The target was a bacterial protein containing a HicB-like antitoxin domain. The binding site combined an acidic helical face, which carried a hydrophobic patch, with a neighbouring strand and loop.

Target sequence: MKGKYKIIIEWSQEDNAFVVSLPDIEVMQPCTHGESYQEALENAQDVLELLEEVYKQEEKSLPQPTFYG

Starting antibody Fv: VH: EVQLVQSGAEVKKPGASVKVSCKASGYSFTDYNMHWVRQAPGQGLEWIGYIFIMAGLATYRRKFQGRVTMTADTSTSTVYMELSSLRSEDTAVYYCARSKRRRAPFDYWGQGTLVTVSS VL: DVQVTQSPSSLSASVGDRVTITCRSSQSLLGDNGKNYLSWYLHKPGKAPQLLIYEASNRASGVPDRFSGSGSGTDFTLTISSLQPEDFATYYCQQSLSRQWTFGQGTKVEIK

In silico complex, binder last:
């Protein structure tokens, strides 16, 4: 698990899709979506992989996740 | 009905920058990502980078990193690619192309924008 | 990076010929879900590239039945069963497994 970031998947009536938010990450939110929970989760993982690559290219440290508790 | 319409041809001198636009219509703009691909004279297709539009994140082919910036304006459904420090070998037709997901094909392409770099 | 290499670089053919183009990948393009992330495109001078085949063997919408794709892992083939006048073009394979998307060098199909 890369960084153990929170992933929030919610149904959006307006978008007619499951939308994904990554509250630990400073990106546009919702940052992706899917037609099912599985697709939304797969897309969320793709965003996290992309984020890691972008931070490497910009020589930045990844943000710290927040944990339950 | 899906259309990607690119800005017109450009002539630039070495060392300058160029900004090419790609206006999308006929689909939900933020549901897709946008790639940029070029073809230099006598050469094949070369991927430059892409922008994950919904998240506002872009990543680039390593050889272009530091010279290319990709941005999106969701209010106008337009993606931009800016290439700086132009050289003669940057002379090419530049295409935008959309993809649904990370591993999806590029199913619709723009008409291409010729960028000529000459002294 | 994942490299894809096409063979041949060019070929001459007549209308009605069967044409076969190969694409080899430096790494397997077979994902954990059993899909091969290899696409084929047709490109004519002055026009945008056109998607023909995705996931190695799926024809894109509106692509004629004479185009078919096959292969898995590292070895892939595009076949045109009966070449038509509009098929004289350059064909590219492309891998989409890696976030550094790469195209093959192209195969130019010319009229004999």
């Amino acid at each position: 698990m890369k960084g153990k970031y929170k992933i929030i998947i919610e149904w959006s009536q307006e978008d007619n899709a499951f939308v994904v938010s990554l509250p630990d990450i400073e990106v546009m939110q919702p940052c992706t979506h899917g037609e099912s929970y599985q697709e939304a989760l797969e897309n969320a993982q793709d965003v996290l992989e992309l984020l890691e690559e972008v931070y490497k290219q910009e020589e930045k440290s990844l943000p710290q996740p927040t944990f339950y508790g | 009905e899906v259309q990607l319409v690119q800005s017109g041809a450009e002539v630039k001198k070495p060392g300058a920058s160029v900004k090419v636009s790609c206006k999308a219509s006929g689909y939900s703009f933020t549901d897709y990502n946008m790639h940029w691909v070029r073809q230099a004279p006598g050469q094949g297709l070369e991927w430059i980078g892409y922008i994950f539009i919904m998240a506002g994140l872009a990543t680039y082919r390593r050889k272009f990193q530091g010279r290319v910036t990709m941005t999106a304006d969701t209010s106008t459904s337009t993606v931009y690619m800016e290439l700086s420090s132009l050289r003669s070998e940057d002379t090419a037709v530049y295409y935008c192309a959309r993809s649904k997901r990370r591993r999806a094909p590029f199913d619709y392409w723009g008409q291409g924008t010729l960028v000529t770099v000459s002294s | 990076d994942v490299q894809v290499t096409q063979s041949p670089s060019s070929l001459s053919a007549s209308v009605g010929d069967r044409v076969t183009i190969t694409c080899r990948s430096s790494q397997s393009l077979l994902g954990d879900n059993g899909k091969n992330y290899l696409s084929w495109y047709l490109h004519k001078p002055g026009k945008a590239p056109q998607l023909l085949i995705y996931e190695a063997s799926n024809r894109a919408s509106g692509v004629p039945d004479r185009f078919s794709g096959s292969g898995s892992g590292t070895d892939f083939t595009l076949t045109i069963s009966s070449l038509q006048p509009e098929d004289f073009a350059t064909y590219y394979c492309q891998q989409s497994l890696s976030r550094q998307w790469t195209f093959g060098q192209g195969t130019k199909v010319e009229i004999k």

H: and L: mark the binder's heavy and light chains, each numbered sequentially, and unprefixed residues belong to the target. Every structure and outcome here was computed, and none was measured at the bench.

In the starting design, CDR-H2 laid H:M54 along P30 to H33, while H:Y50, H:F52 and H:L57 gathered around L50 on the helix. H:R101, H:R102 and L:R99 formed salt bridges with the target's acids. Each mutant was compared with the reference, meaning the best design up to that point.

L:R99I was predicted to strengthen binding greatly. The CDR-L3 arginine had paired with D46 and E49 and touched L50; isoleucine gave up the salt bridges and rested against L50 and E53. Elsewhere, H:A55 gained a backbone hydrogen bond with C31 and H:L57 reached V54, so the smaller side chain may have let CDR-H2 settle more closely. This mutant became the reference.

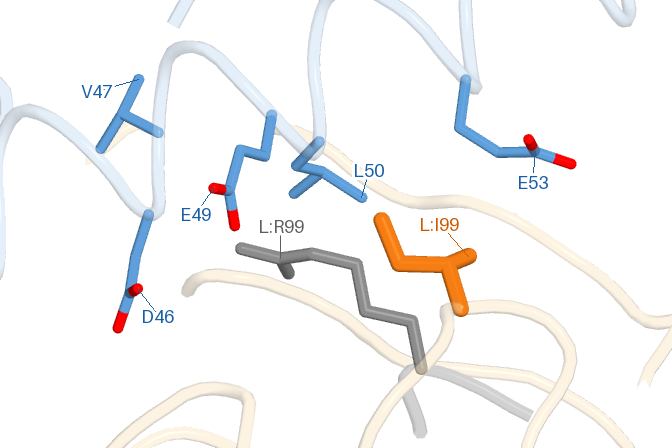
L:R99I beside D46, E49, L50 and E53, with the old side chain gray, the new one orange and target residues blue. Throughout, dashed lines are the polar contacts of just the one model drawn; the text goes by what most predictions agree on, which may be fewer bonds.

H:F52W + H:R102D came out far behind in the prediction. The mutant could not be placed reliably on the target, leaving its contacts unknown. Tryptophan may have crowded the space among T32, V47 and L50, and aspartate may have been repelled by D46 and E49.

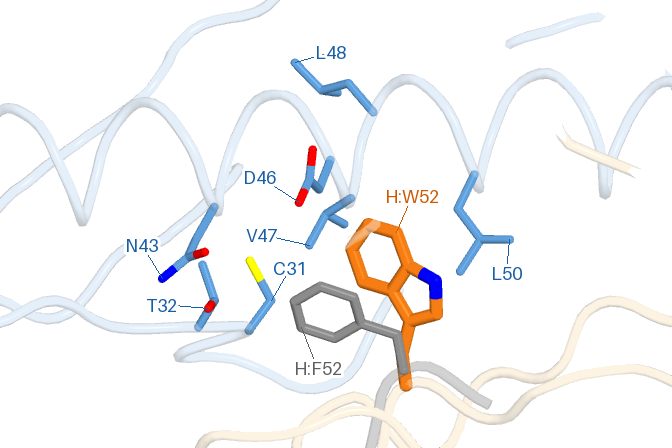
H:F52W overlaid on the earlier design's pose, near T32, V47 and L50.

H:M54E + H:G56Q left predicted binding about the same. Glutamate traded methionine's contact with P30 for hydrogen bonds to T32 and H33, while glutamine, like glycine, only grazed M28. Some packing on V47 and V54 also disappeared, perhaps offsetting the new bonds.

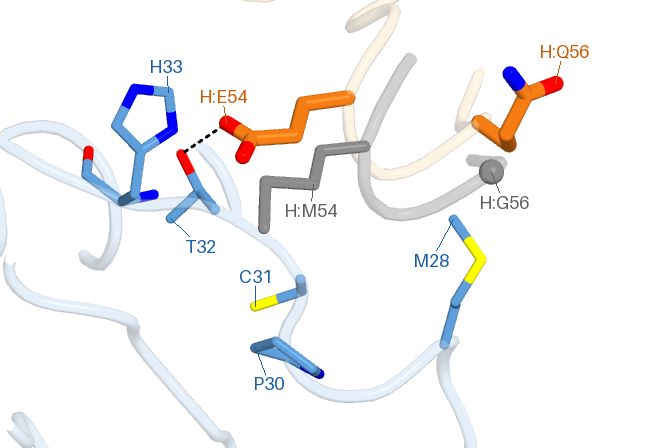
H:M54E + H:G56Q beside M28 and P30 to H33.

H:F52H + L:G31D was expected to be a stronger binder, and both edits were carried forward. Histidine kept the ring's contacts with V47 and L50 but lost T32, and position L:31 had no lasting contact before or after. The contacts did not explain the gain.

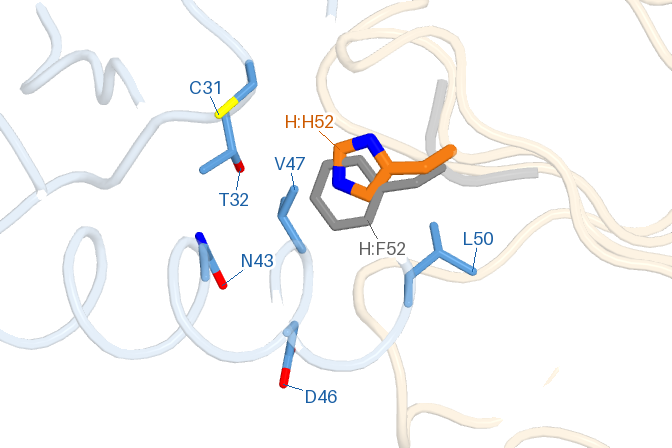
H:F52H among T32, V47 and L50.

H:M54E alone was predicted to weaken binding. Glutamate again lost P30, and this time it hydrogen-bonded to H33 but not T32. Placing a charge in an interface costs it surrounding water, and this bonding may have been too little compensation.

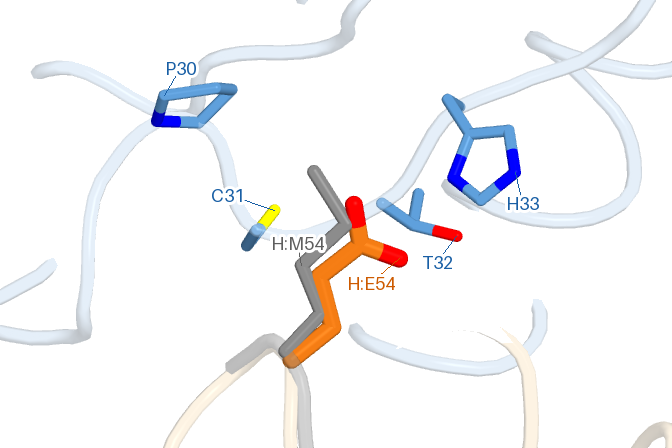
H:M54E alongside P30, C31, T32 and H33.

H:R102K came out level in the prediction, so arginine stayed. Lysine preserved this CDR-H3 position's packing on D46 and its salt bridge with E49, suggesting that either long, positive side chain could serve.

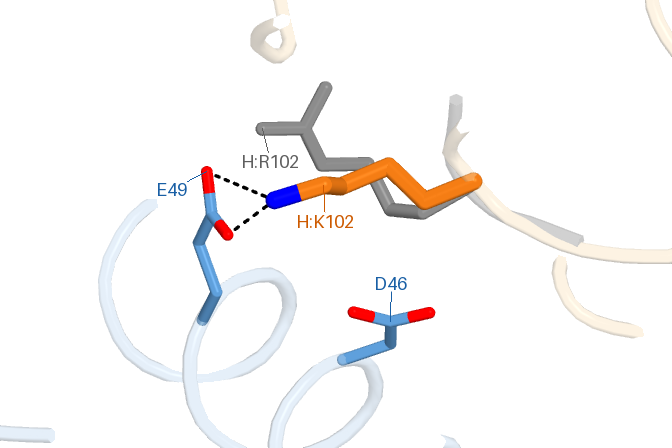
H:R102K facing D46 and E49.

H:D31S + H:G56Q made no clear difference to predicted binding. In CDR-H1, serine lost aspartate's hydrogen bond to H33, while glutamine made fuller contact with M28 than glycine had. The effects may have cancelled, or both may have been small.

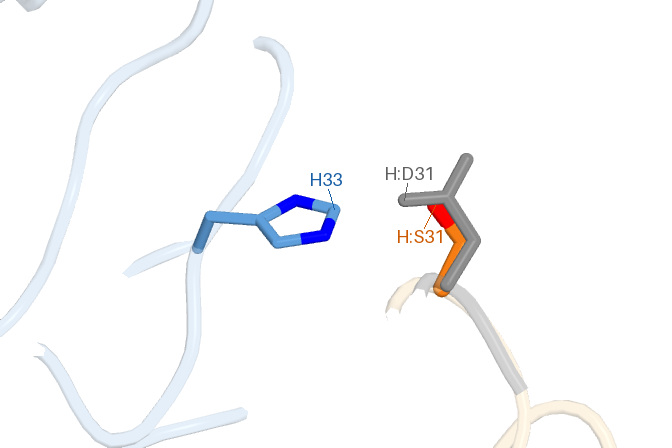
H:D31S next to H33.

H:R101G was expected to be a much weaker binder. In the reference, this arginine formed a salt bridge with E42, whereas glycine made no persistent contact. A new bridge from H:R103 to D46 did not rescue the mutant. Lost charge and a floppier CDR-H3 were both plausible causes.

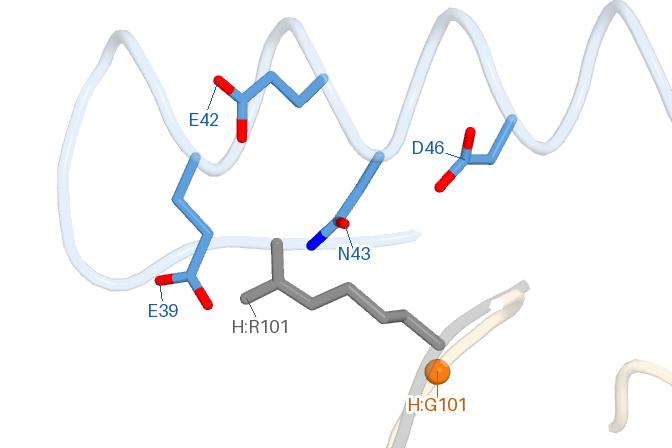
H:R101G near E39, E42, N43 and D46.

H:D31S + H:M54E + H:S99N + H:R101G came out behind in the prediction. Serine and glutamate both hydrogen-bonded to H33, and position H:99 remained without a regular partner. The P30 contact and the E42 salt bridge were gone, echoing earlier losses, although no single edit could be blamed.

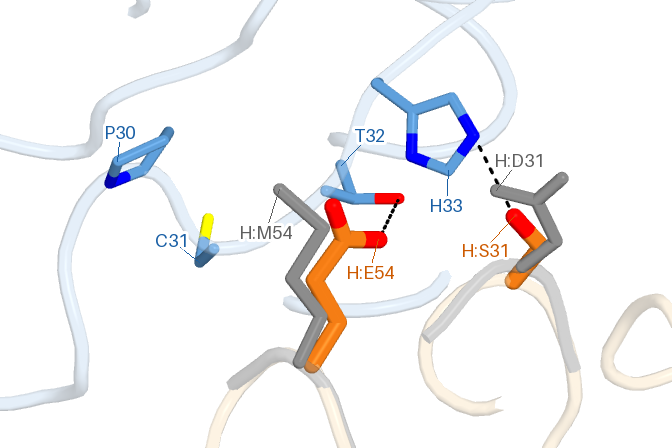
H:M54E + H:D31S by the stretch from P30 to H33.

H:H52F + L:D32S + L:L97Y + L:I99R was predicted to weaken binding sharply. Phenylalanine regained T32 and arginine regained D46 and E49, while positions L:32 and L:97 did not engage the target. However, H:A55 lost its backbone bond with C31, and E53 lost its contacts with position L:99, L:Q100 and H:R62. Those losses may have outweighed the restored salt bridges.

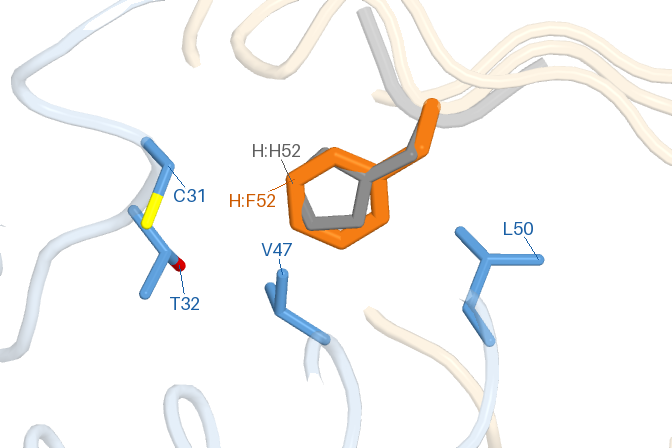
H:H52F with C31, T32, V47 and L50.

H:H52F by itself was expected to bind about as well as the reference, which kept its histidine. The ring touched T32 and V47 instead of V47 and L50. Since either ring served, histidine alone probably did not account for the earlier gain from H:F52H + L:G31D.

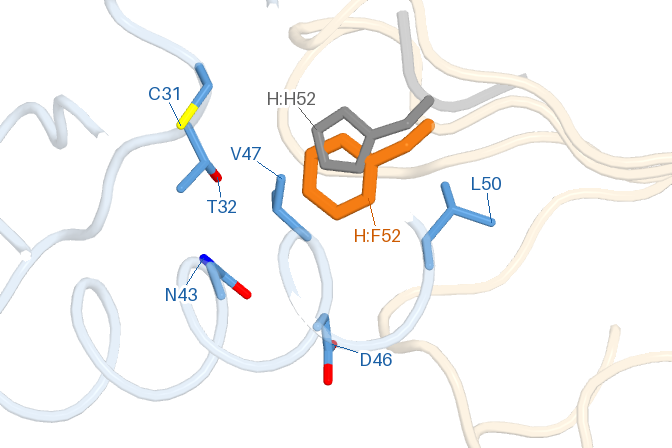
H:H52F surrounded by T32, N43, D46, V47 and L50.

H:A55G + H:R102D fell far behind in the prediction. Alanine had leaned on C31 and made backbone hydrogen bonds with M28 and C31; glycine merely brushed C31. Aspartate replaced the E49 salt bridge with a negative charge close to D46 and E49. Both mutants containing H:R102D fared very poorly, consistent with repulsion, though neither isolated it.

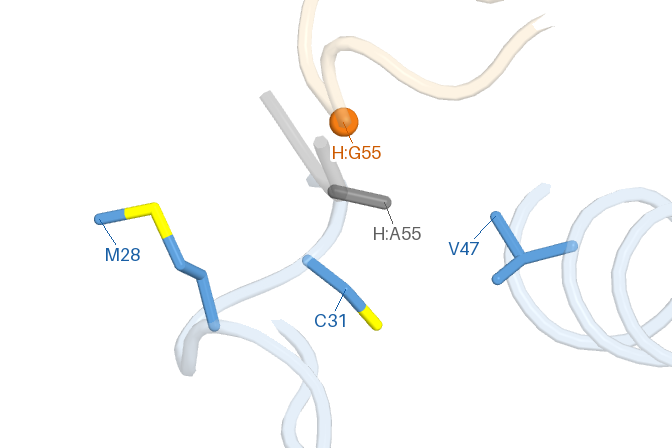
H:A55G near M28, C31 and V47.

H:M54I + H:R102K was expected to be a weaker binder. Of methionine's partners from P30 to H33, isoleucine retained only C31, and neighbouring H:A55 lost its own hold on C31. Lysine kept the E49 bridge and had been neutral alone, so the likelier problem was the shorter, branched isoleucine fitting the strand poorly.

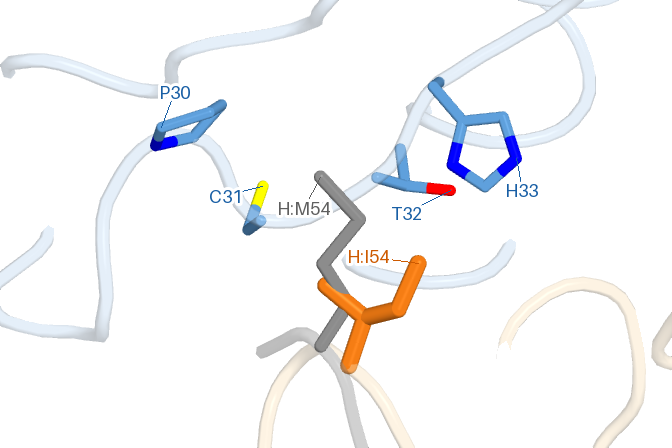
H:M54I beside P30, C31, T32 and H33.

With H:S99G + L:I99R, predicted binding hardly changed. Position H:99 had no stable contact either way. Arginine exchanged packing on E53 for L50 and bridged to E49, while the backbone bond from H:A55 to C31 vanished again. The contacts did not explain why this reversal cost so little, and isoleucine's advantage apparently depended on the surrounding sequence.

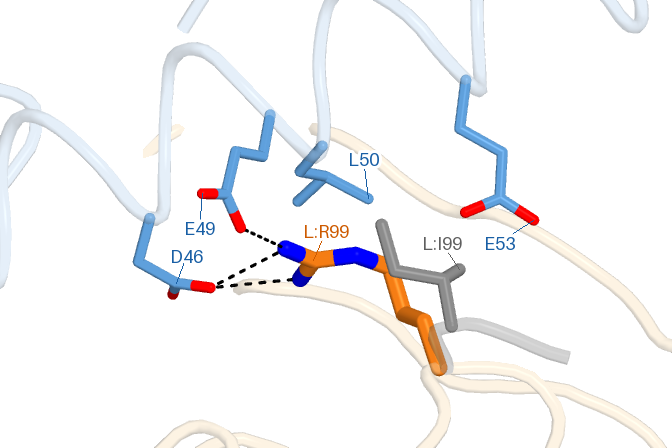
L:I99R facing D46, E49, L50 and E53.

H:R103N was neutral in the prediction and was not kept. Asparagine dropped the salt bridge to E49, but H:R102 picked one up with D46. The adjacent arginine may have covered for the loss.

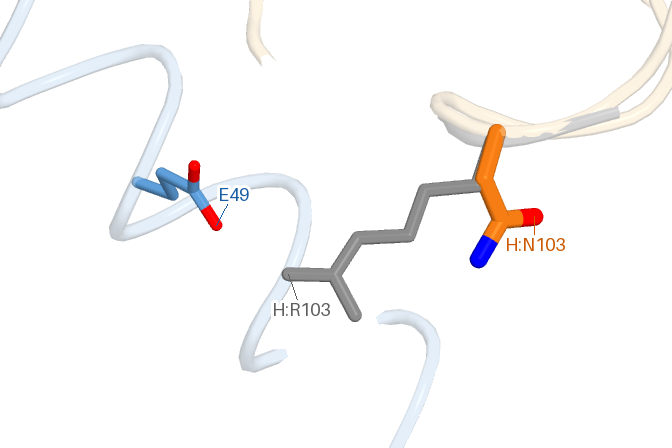
H:R103N near E49.

H:M54E + H:G56Q + H:S99N + L:L97E came out ahead in the prediction and became the reference. Glutamate gave up P30 but hydrogen-bonded to T32 and H33, and glutamine settled against M28, although H:A55 lost its backbone bonds with M28 and C31. Positions H:99 and L:97 still lacked consistent target contacts. Because H:M54E had been unfavourable alone and neutral with H:G56Q in an earlier reference, the gain could be credited only to the combination.

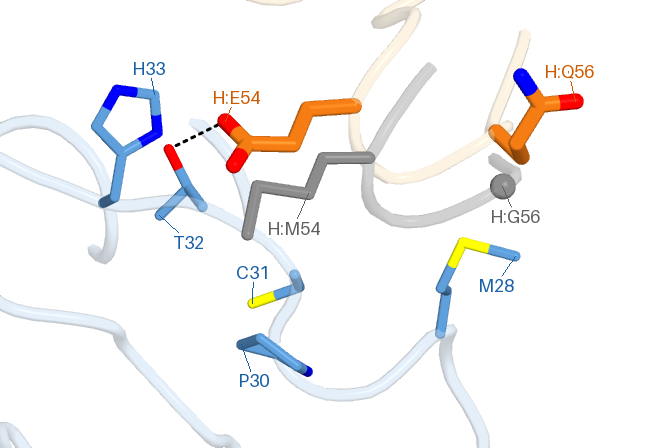
H:M54E + H:G56Q with M28, C31, T32 and H33.

H:A58L + H:R102G was predicted to weaken binding. Leucine only skimmed L50 and V54, as alanine had. Glycine retained the backbone hydrogen bond to D46 but lost arginine's packing there and its salt bridge with E49, which was probably the larger cost.

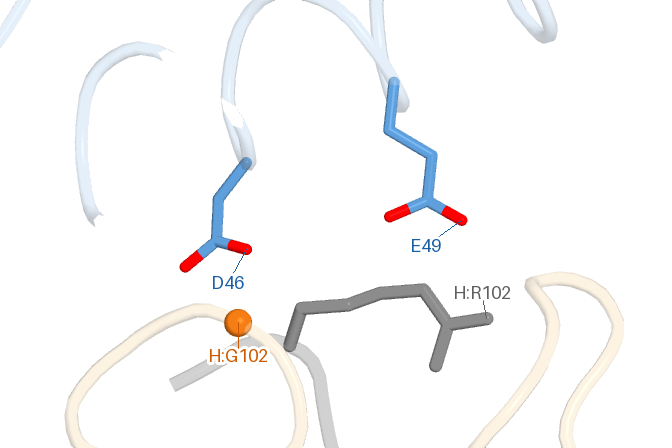
H:R102G opposite D46 and E49.

The best design overall carried H:F52H + H:M54E + H:G56Q + H:S99N + L:G31D + L:L97E + L:R99I. Its interface was modelled with confidence, and it was expected to be a much stronger binder than the start.

Final sequence: VH: EVQLVQSGAEVKKPGASVKVSCKASGYSFTDYNMHWVRQAPGQGLEWIGYIHIEAQLATYRRKFQGRVTMTADTSTSTVYMELSSLRSEDTAVYYCARNKRRRAPFDYWGQGTLVTVSS VL: DVQVTQSPSSLSASVGDRVTITCRSSQSLLDDNGKNYLSWYLHKPGKAPQLLIYEASNRASGVPDRFSGSGSGTDFTLTISSLQPEDFATYYCQQSESIQWTFGQGTKVEIK

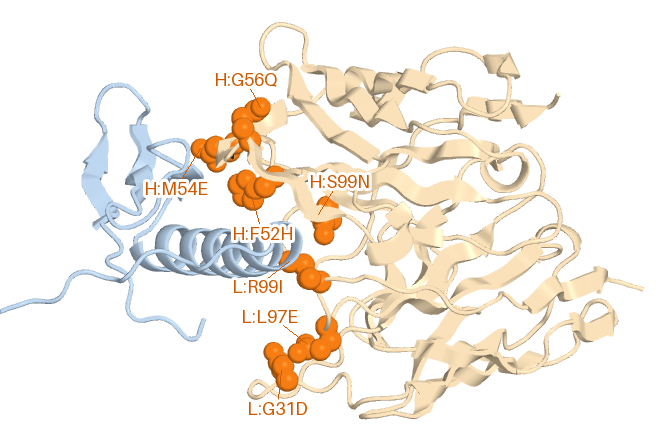
The whole final complex, with the target pale blue, the binder pale orange and side chains that differ from the start as orange spheres.

Taken together, the predictions favoured a binder that covered the hydrophobic patch around L50. H:Y50, a modest ring at H:52 and H:L57 did this, with isoleucine at L:99 reaching L50 and E53. Histidine and phenylalanine both suited H:52, whereas tryptophan appeared only in a pair that fared badly. Further along the helix, L:Q100 hydrogen-bonded to E53, and H:T59, H:Y60 and H:Q65 to Q57, though none of these was varied.

On the strand and loop, the predictions favoured alanine at H:55 against C31 and a long side chain at H:54 reaching T32 and H33. Methionine served there, while glutamate came out ahead only alongside H:G56Q + H:S99N + L:L97E.

Facing the helix's acids, they favoured a positive CDR-H3, with arginine or lysine at H:102 and arginine at H:101, although the latter showed no firm contact in the final complex. H:R103 was replaceable. The clearest edit to avoid was H:R101G, and combined edits also argued against aspartate or glycine at H:102, isoleucine at H:54 and glycine at H:55.